User: The target is the ribonuclease P protein component from Synergistota.

Target sequence: MRAFFIFPSQDRLKKGWQFDQVFRTGRRESGALVRLLFMVSPDGQTRYGVAVGKQQGTSPLRSRGKRLLRESLRRLRPWVKDGFWIVCMIKSNALGSGAKEVYQDMAKLFKRAGLLKSEWPGPDWFVDRRQGRR

Starting binder: GPVELAEAALNAHEEYAEAGDEEGARDLLYQVFHFYYDMDSEDEPDLEFDFTGLVEYIDEGDLWAVMDAEDSEELYEAFRIFFENLLEKIKQ

Predicted structure:
Amino acid sequence: MRAFFIFPSQDRLKKGWQFDQVFRTGRRESGALVRLLFMVSPDGQTRYGVAVGKQQGTSPLRSRGKRLLRESLRRLRPWVKDGFWIVCMIKSNALGSGAKEVYQDMAKLFKRAGLLKSEWPGPDWFVDRRQGRR
Amino acid sequence: GPVELAEAALNAHEEYAEAGDEEGARDLLYQVFHFYYDMDSEDEPDLEFDFTGLVEYIDEGDLWAVMDAEDSEELYEAFRIFFENLLEKIKQ
């Protein structure tokens, strides 16, 4: 059996009105590379959205920004508390950064926001770290 | 053009500020966010303004100063600076 980090579709914010609710009512945390907006989930489920500023680059660069955010979320997701809607935004200065730096910045914000379970082992990036199922 | 659109949005903001309509001013902010950010959403809301042509002139720092405003006085002032800088950039 192969363990890997998963970001399933049902855990995503998919509708514009969901993003609007987080923007209008969410609390904010800001790091060197990432901004975080979050609110108590109205449907009881933790859901994630990502956003990249359009002036930060062309469509391929914005897609890279979204991938950096999703990779970080995929690693954090097993440790995130239930019951929140969360939007992660990458800053313009972060598009030249590696995935490890983006993850470490995001993890600090999640910790500061009180979004992580007490069992979180810390901002571990190591490639061989896997979620055990076997 | 972009000057006319930016001036129309500034006029709308000035009307919200003069009327003390903080909710209207914040609705304008959220319209700008929808155009400035490439969100991972499946639909787009029906918005009063189409800011697509203005995105390249928006100063992200000014946008977040509006977002971070703690009261209506800070909100209206941050928005005035945002639109003034936007208009200045368009005219360059």

Expert: All structures and binding effects here are computed rather than measured.

User: The first candidate combines Y37R and V55A. Binder Y37 rests against target A51, V52, G53 and M89, and binder V55 against target K54. True or false: it binds less tightly than the start.

Expert: True, predicted binding is far weaker. No reliable bound arrangement emerges. Losing nonpolar contact may be responsible, but neither substitution can be singled out.

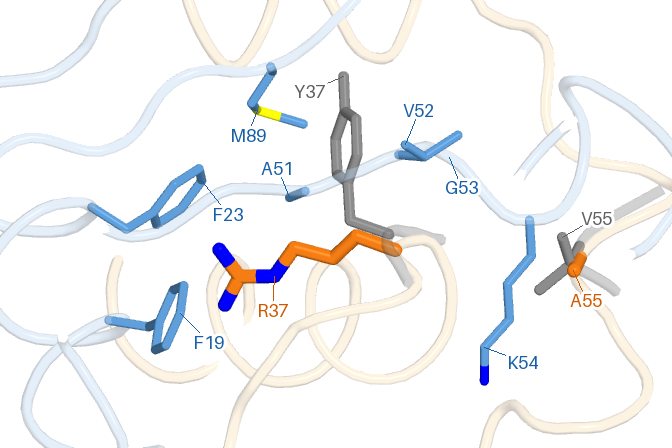
Y37R and V55A near target A51, V52, G53, K54 and M89, with old side chains gray, new ones orange and target residues blue. Here and below, any dashes link polar atoms that lie close in one sampled model; the discussion ignores those that don't recur across predictions.

User: Binder E56 hydrogen-bonds through its backbone to target Q55. Is E56Q a help, a hindrance or neither?

Expert: Neither, really, in the prediction. The glutamine only grazes target Q55, suggesting that the original bond and charge matter little. The start remains the current lead.

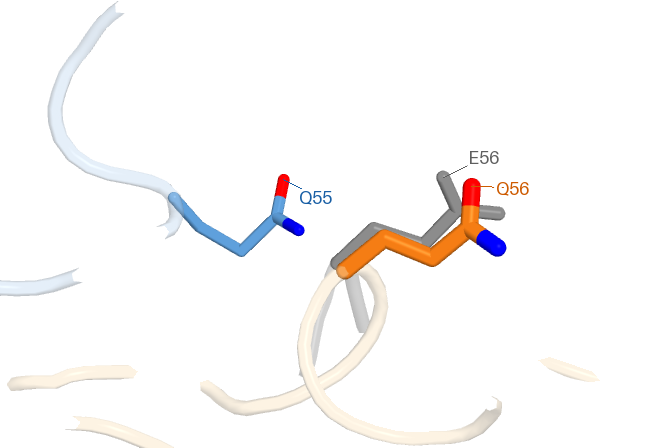
E56Q beside target Q55.

User: I'm deciding whether to order F35S. Binder F35 makes a backbone hydrogen bond to target K54. Does this candidate bind better or worse?

Expert: Better; predicted binding improves, making it the current lead. Serine keeps the backbone bond. Binder Y36 leaves target G53 and gains a hydrogen bond to target Q55, which binder V55 now touches too. A smaller side chain may let these neighbors settle.

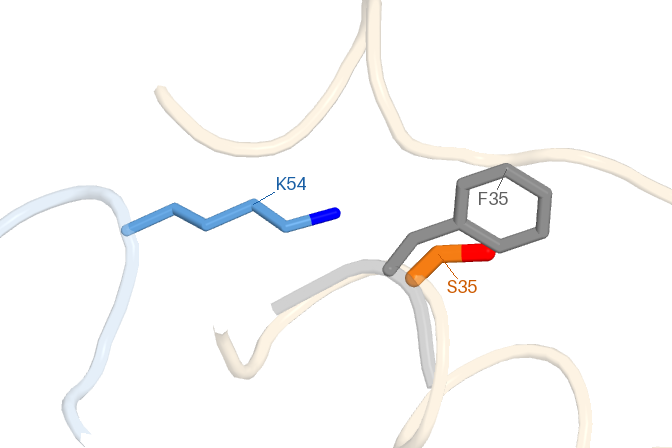
F35S beside target K54.

User: Binder D43 touches target K15 and hydrogen-bonds to the backbone of target G16. Does D43A strengthen the hold?

Expert: No, modelled binding gets weaker. Alanine merely brushes target K14, and binder V55 loses target Q55. The likely cost is the carboxylate, which accepts a hydrogen bond that a methyl group cannot.

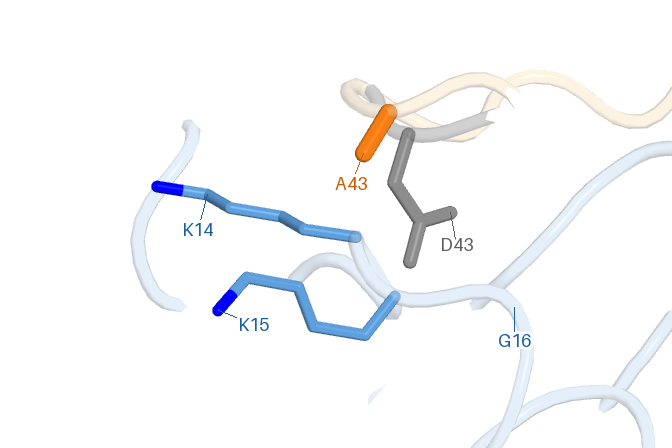
D43A near target K14, K15 and G16.

User: Binder D40 lies against target V50, pairs backbones with it, and forms a salt bridge with target R70. Is D40N predicted to be the better binder?

Expert: No, it is predicted to be far worse, with no dependable placement on the target. Asparagine is similar in size but neutral, which suggests the charge is important.

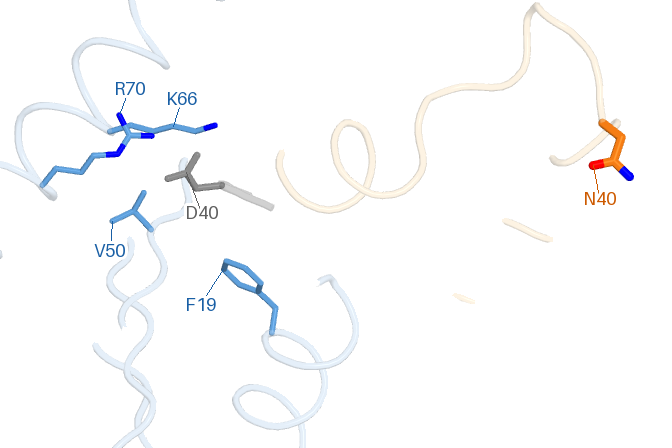
D40N laid onto the earlier pose, near target V50, K66 and R70.

User: Next come D27Q and S35Y together. Binder D27 forms a salt bridge with target R24, and the S35 backbone bonds to target K54. True or false: this binds less tightly than the current lead.

Expert: True, it is expected to bind less tightly. Tyrosine keeps the backbone bond, but binder V55 loses target K54. Glutamine hardly reaches target R24, which pairs with binder E23 instead. Renewed bulk at 35 or the lost charge at 27 could be responsible.

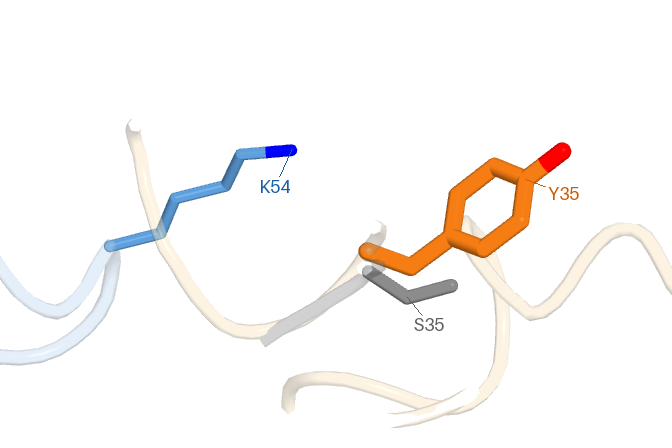
S35Y beside target K54.

User: Binder E23 has no persistent target contact in the current lead, and binder E60 just skims target R35. What is your verdict on E23R with E60M?

Expert: A large predicted hindrance. Methionine finds no lasting partner, while binder R23 and R26 sit near target R24 and R28, respectively. Binder D68 gains a salt bridge to target R35, but binder V55 loses target K54 and Q55. Repulsion between arginines is plausible, though the substitutions are not tested separately.

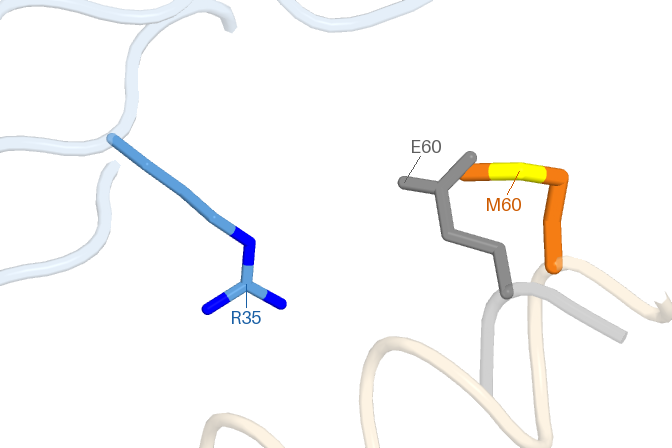
E60M near target R35.

User: I'm considering ordering D40F, replacing the aspartate that engages target V50 and R70. Better or worse?

Expert: Much worse; computed binding drops sharply, and the bound structure is uncertain. Both an amide and an aromatic ring fare badly here, pointing to a need for negative charge opposite target R70.

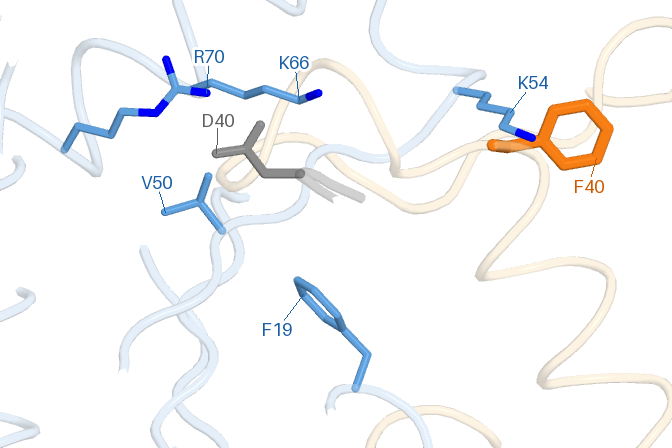
D40F laid onto the earlier pose, near target F19, V50, K66 and R70.

User: Binder Y30 leans on target F23. Does Y30H strengthen binding?

Expert: No, predicted binding stays roughly where it was, so the current lead stands. Histidine touches and hydrogen-bonds to target D20, and binder H34 reaches target G16, but binder D27 loses its salt bridge to target R24. The gains and losses may cancel.

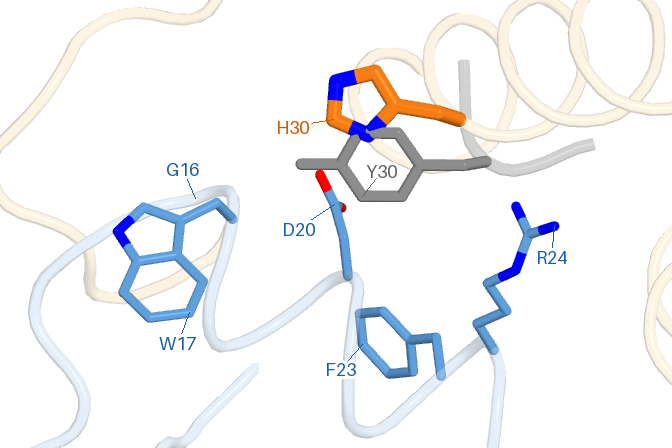
Y30H near target G16, D20, F23 and R24.

User: Binder E42 lies against target K14, their backbones hydrogen-bonded. Is E42W predicted to be the better binder?

Expert: No, predicted worse. Tryptophan scarcely meets target K14, and despite some new contacts elsewhere, binder D40 loses its backbone pairing with target V50. The bulky ring probably unsettles this binder loop.

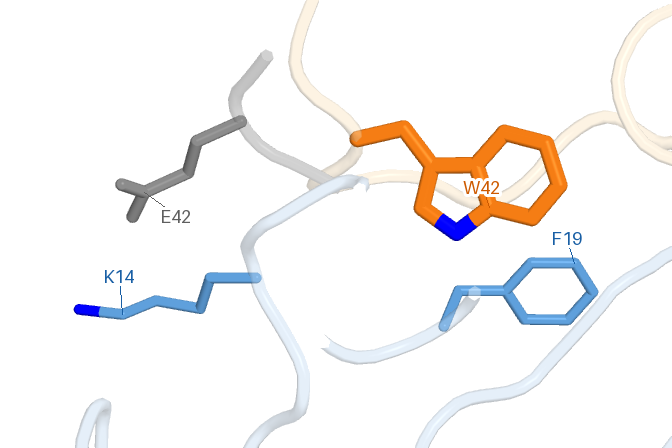
E42W near target K14 and F19, with the old binder laid onto the new pose.

User: Consider D38Y with W64F. Binder D38 pairs backbones with target V52, touches K54, and forms salt bridges with R62 and K66. Binder W64 covers target R28, R35, L37 and M89. True or false: this candidate binds less tightly.

Expert: True, according to the prediction. Tyrosine keeps the backbone pairing but forfeits the salt bridges, phenylalanine touches only target R35 and K91, and binder D68 loses its bridge to target R28. Lost charge, a smaller ring or both could explain it.

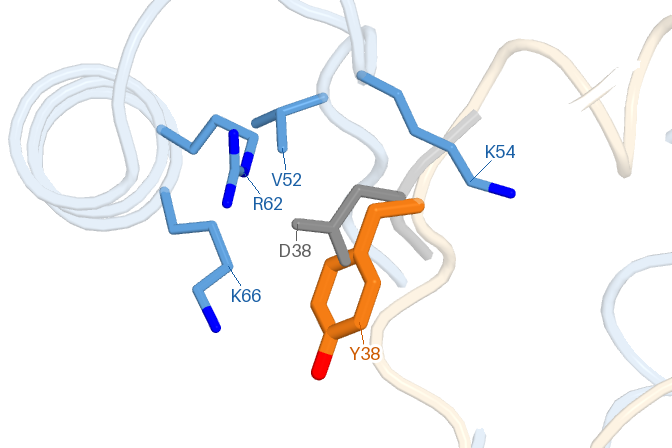
D38Y among target V52, K54, R62 and K66.

User: Binder R26 has no stable target partner, while binder F33 sits against target F23 and M89. Is R26Q with F33R a help, a hindrance or neither?

Expert: A predicted help, and both join F35S in the current lead. Binder R33 keeps contact with target F23 and adds a salt bridge to target D20, while Q26 grazes target R24. Binder H34 and Y37 gain target G16 and F23, respectively, though binder D27 loses its bridge to R24. The new charge pair plausibly contributes, but R26Q may too.

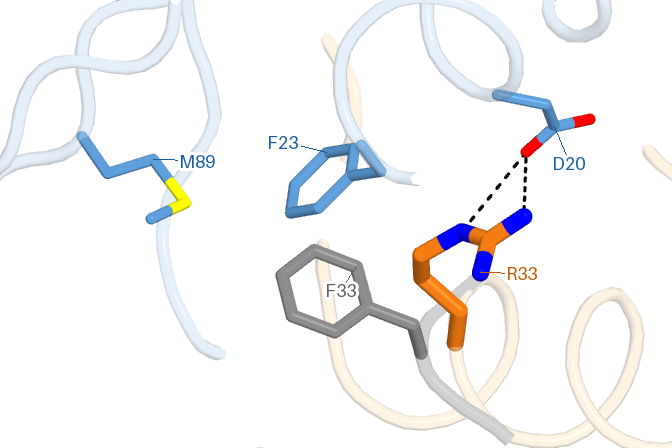
F33R near target D20, F23 and M89.

User: Suppose I order R33N, replacing the arginine that meets target D20 and F23. Does it bind better or worse?

Expert: Worse; expected binding drops. Asparagine makes only glancing contact with either, and binder H34 loses a hydrogen bond to target D20. It seems to lack the necessary reach and charge.

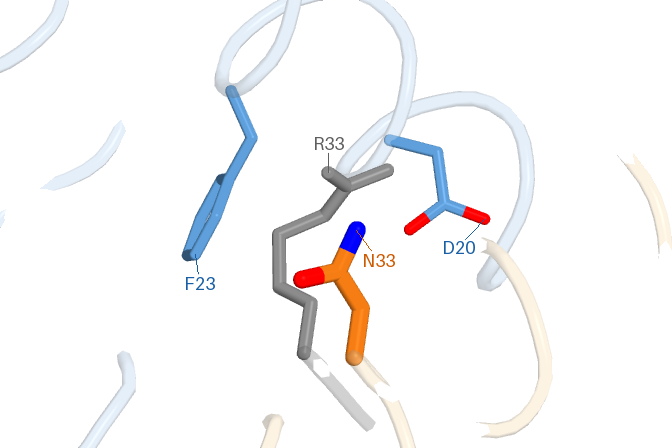
R33N near target D20 and F23.

User: Does R33M, at that same spot beside target D20 and F23, strengthen the hold?

Expert: No, modelled binding weakens. Methionine still lies against target F23 but cannot form the salt bridge. Together with R33N, this suggests that the positive charge matters.

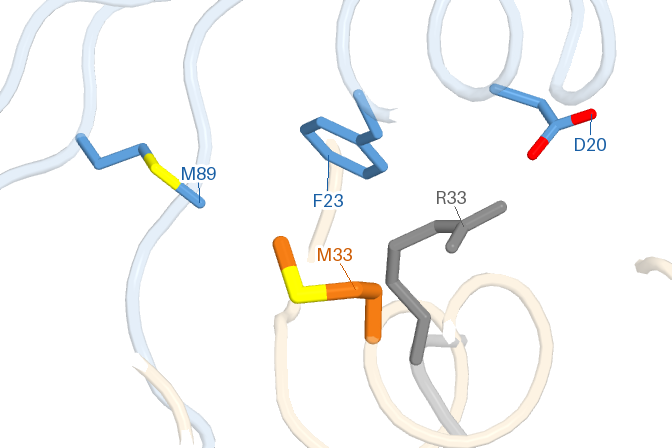
R33M near target D20, F23 and M89.

User: Binder S35 bonds through its backbone to target K54. Is S35W predicted to be the better binder?

Expert: No, predicted far worse. The backbone bond survives, but binder H34, Y37 and T52 lose contacts with target G16, F23 and K54, respectively. Bulk here probably displaces neighbors, consistent with the phenylalanine and tyrosine candidates.

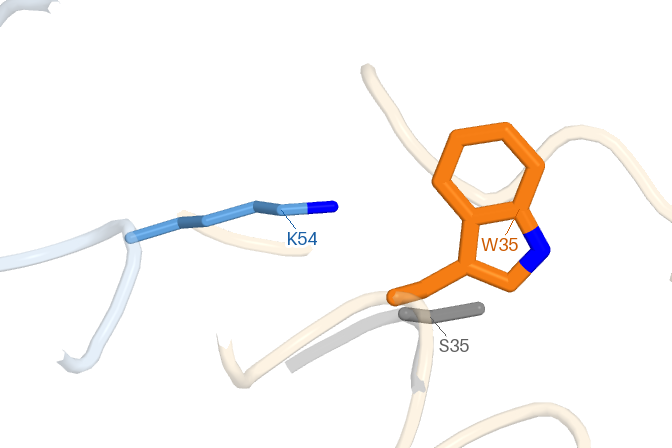
S35W beside target K54.

User: Binder V55 nestles against target K54 and Q55. True or false: V55H binds less tightly than the current lead.

Expert: True, and by a wide predicted margin. Histidine keeps those contacts and adds a hydrogen bond to the target Q55 backbone, while binder S35 loses its bond to target K54. The contacts alone do not explain so large a drop.

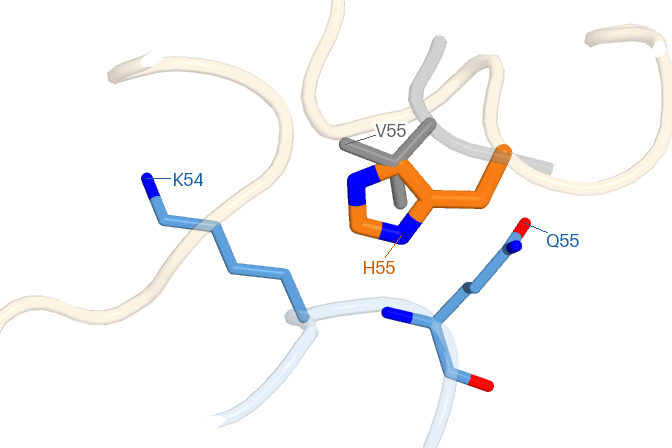
V55H beside target K54 and Q55.

User: In the current lead, binder Y30 touches target D20. What is your verdict on Y30R?

Expert: A large predicted help, so it becomes the current lead. Arginine also touches target D20, while binder Y37 loses target F23. Attraction to the acidic side chain is a reasonable guess, but no salt bridge appears, leaving the size of the gain unexplained.

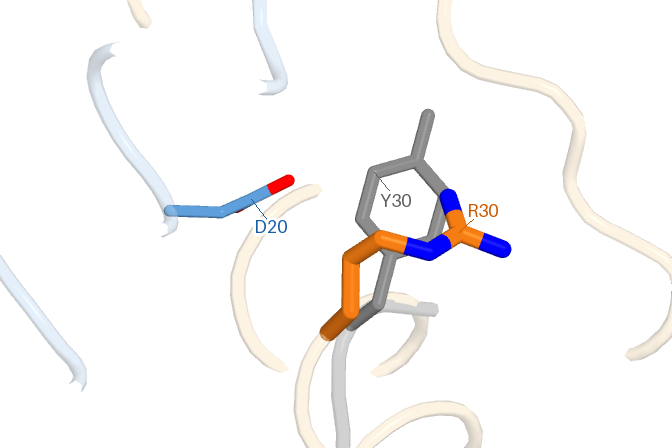
Y30R beside target D20.

User: Which design is best overall?

Expert: The one carrying R26Q, Y30R, F33R and F35S, all in the binder's second helix. It is predicted to bind far better than the start, with a confidently modelled interface.

Its sequence: GPVELAEAALNAHEEYAEAGDEEGAQDLLRQVRHSYYDMDSEDEPDLEFDFTGLVEYIDEGDLWAVMDAEDSEELYEAFRIFFENLLEKIKQ

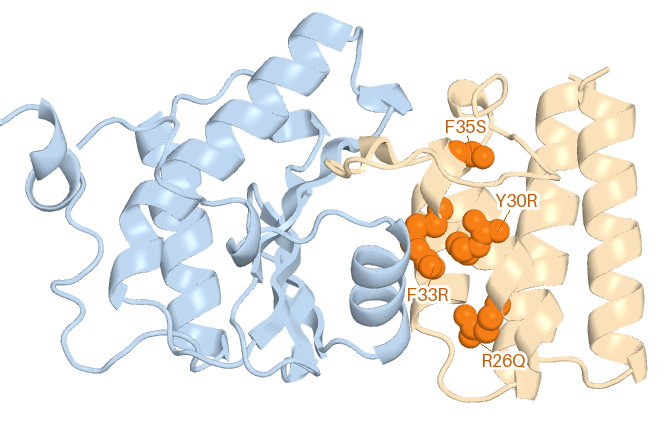
The final complex, with the target pale blue, the binder pale orange and side chains differing from the start as orange spheres.

User: What does this target want from a binder?

Expert: The predictions favor an acidic strand and loop that pair backbones with the target's strand at V50 and V52. Binder D38 faces target R62 and K66, binder D40 faces target R70, and binder E42 and D43 hold target K14 through G16. The evidence for charge is strongest at D40.

On the binder's second helix, they favor arginines at 30 and 33 near target D20, and a small residue such as serine at 35. Valine suits binder position 55 much better than histidine. Binder Y37, M39, W64 and M67 cover the nonpolar surface formed by target F19, F23, L37 and M89, although none is tested alone.

The predictions discourage neutral replacements at binder 33, 40 and 43, and bulky rings at 35 and 42. More tentatively, they argue against positive charge at binder 23, close to target R24.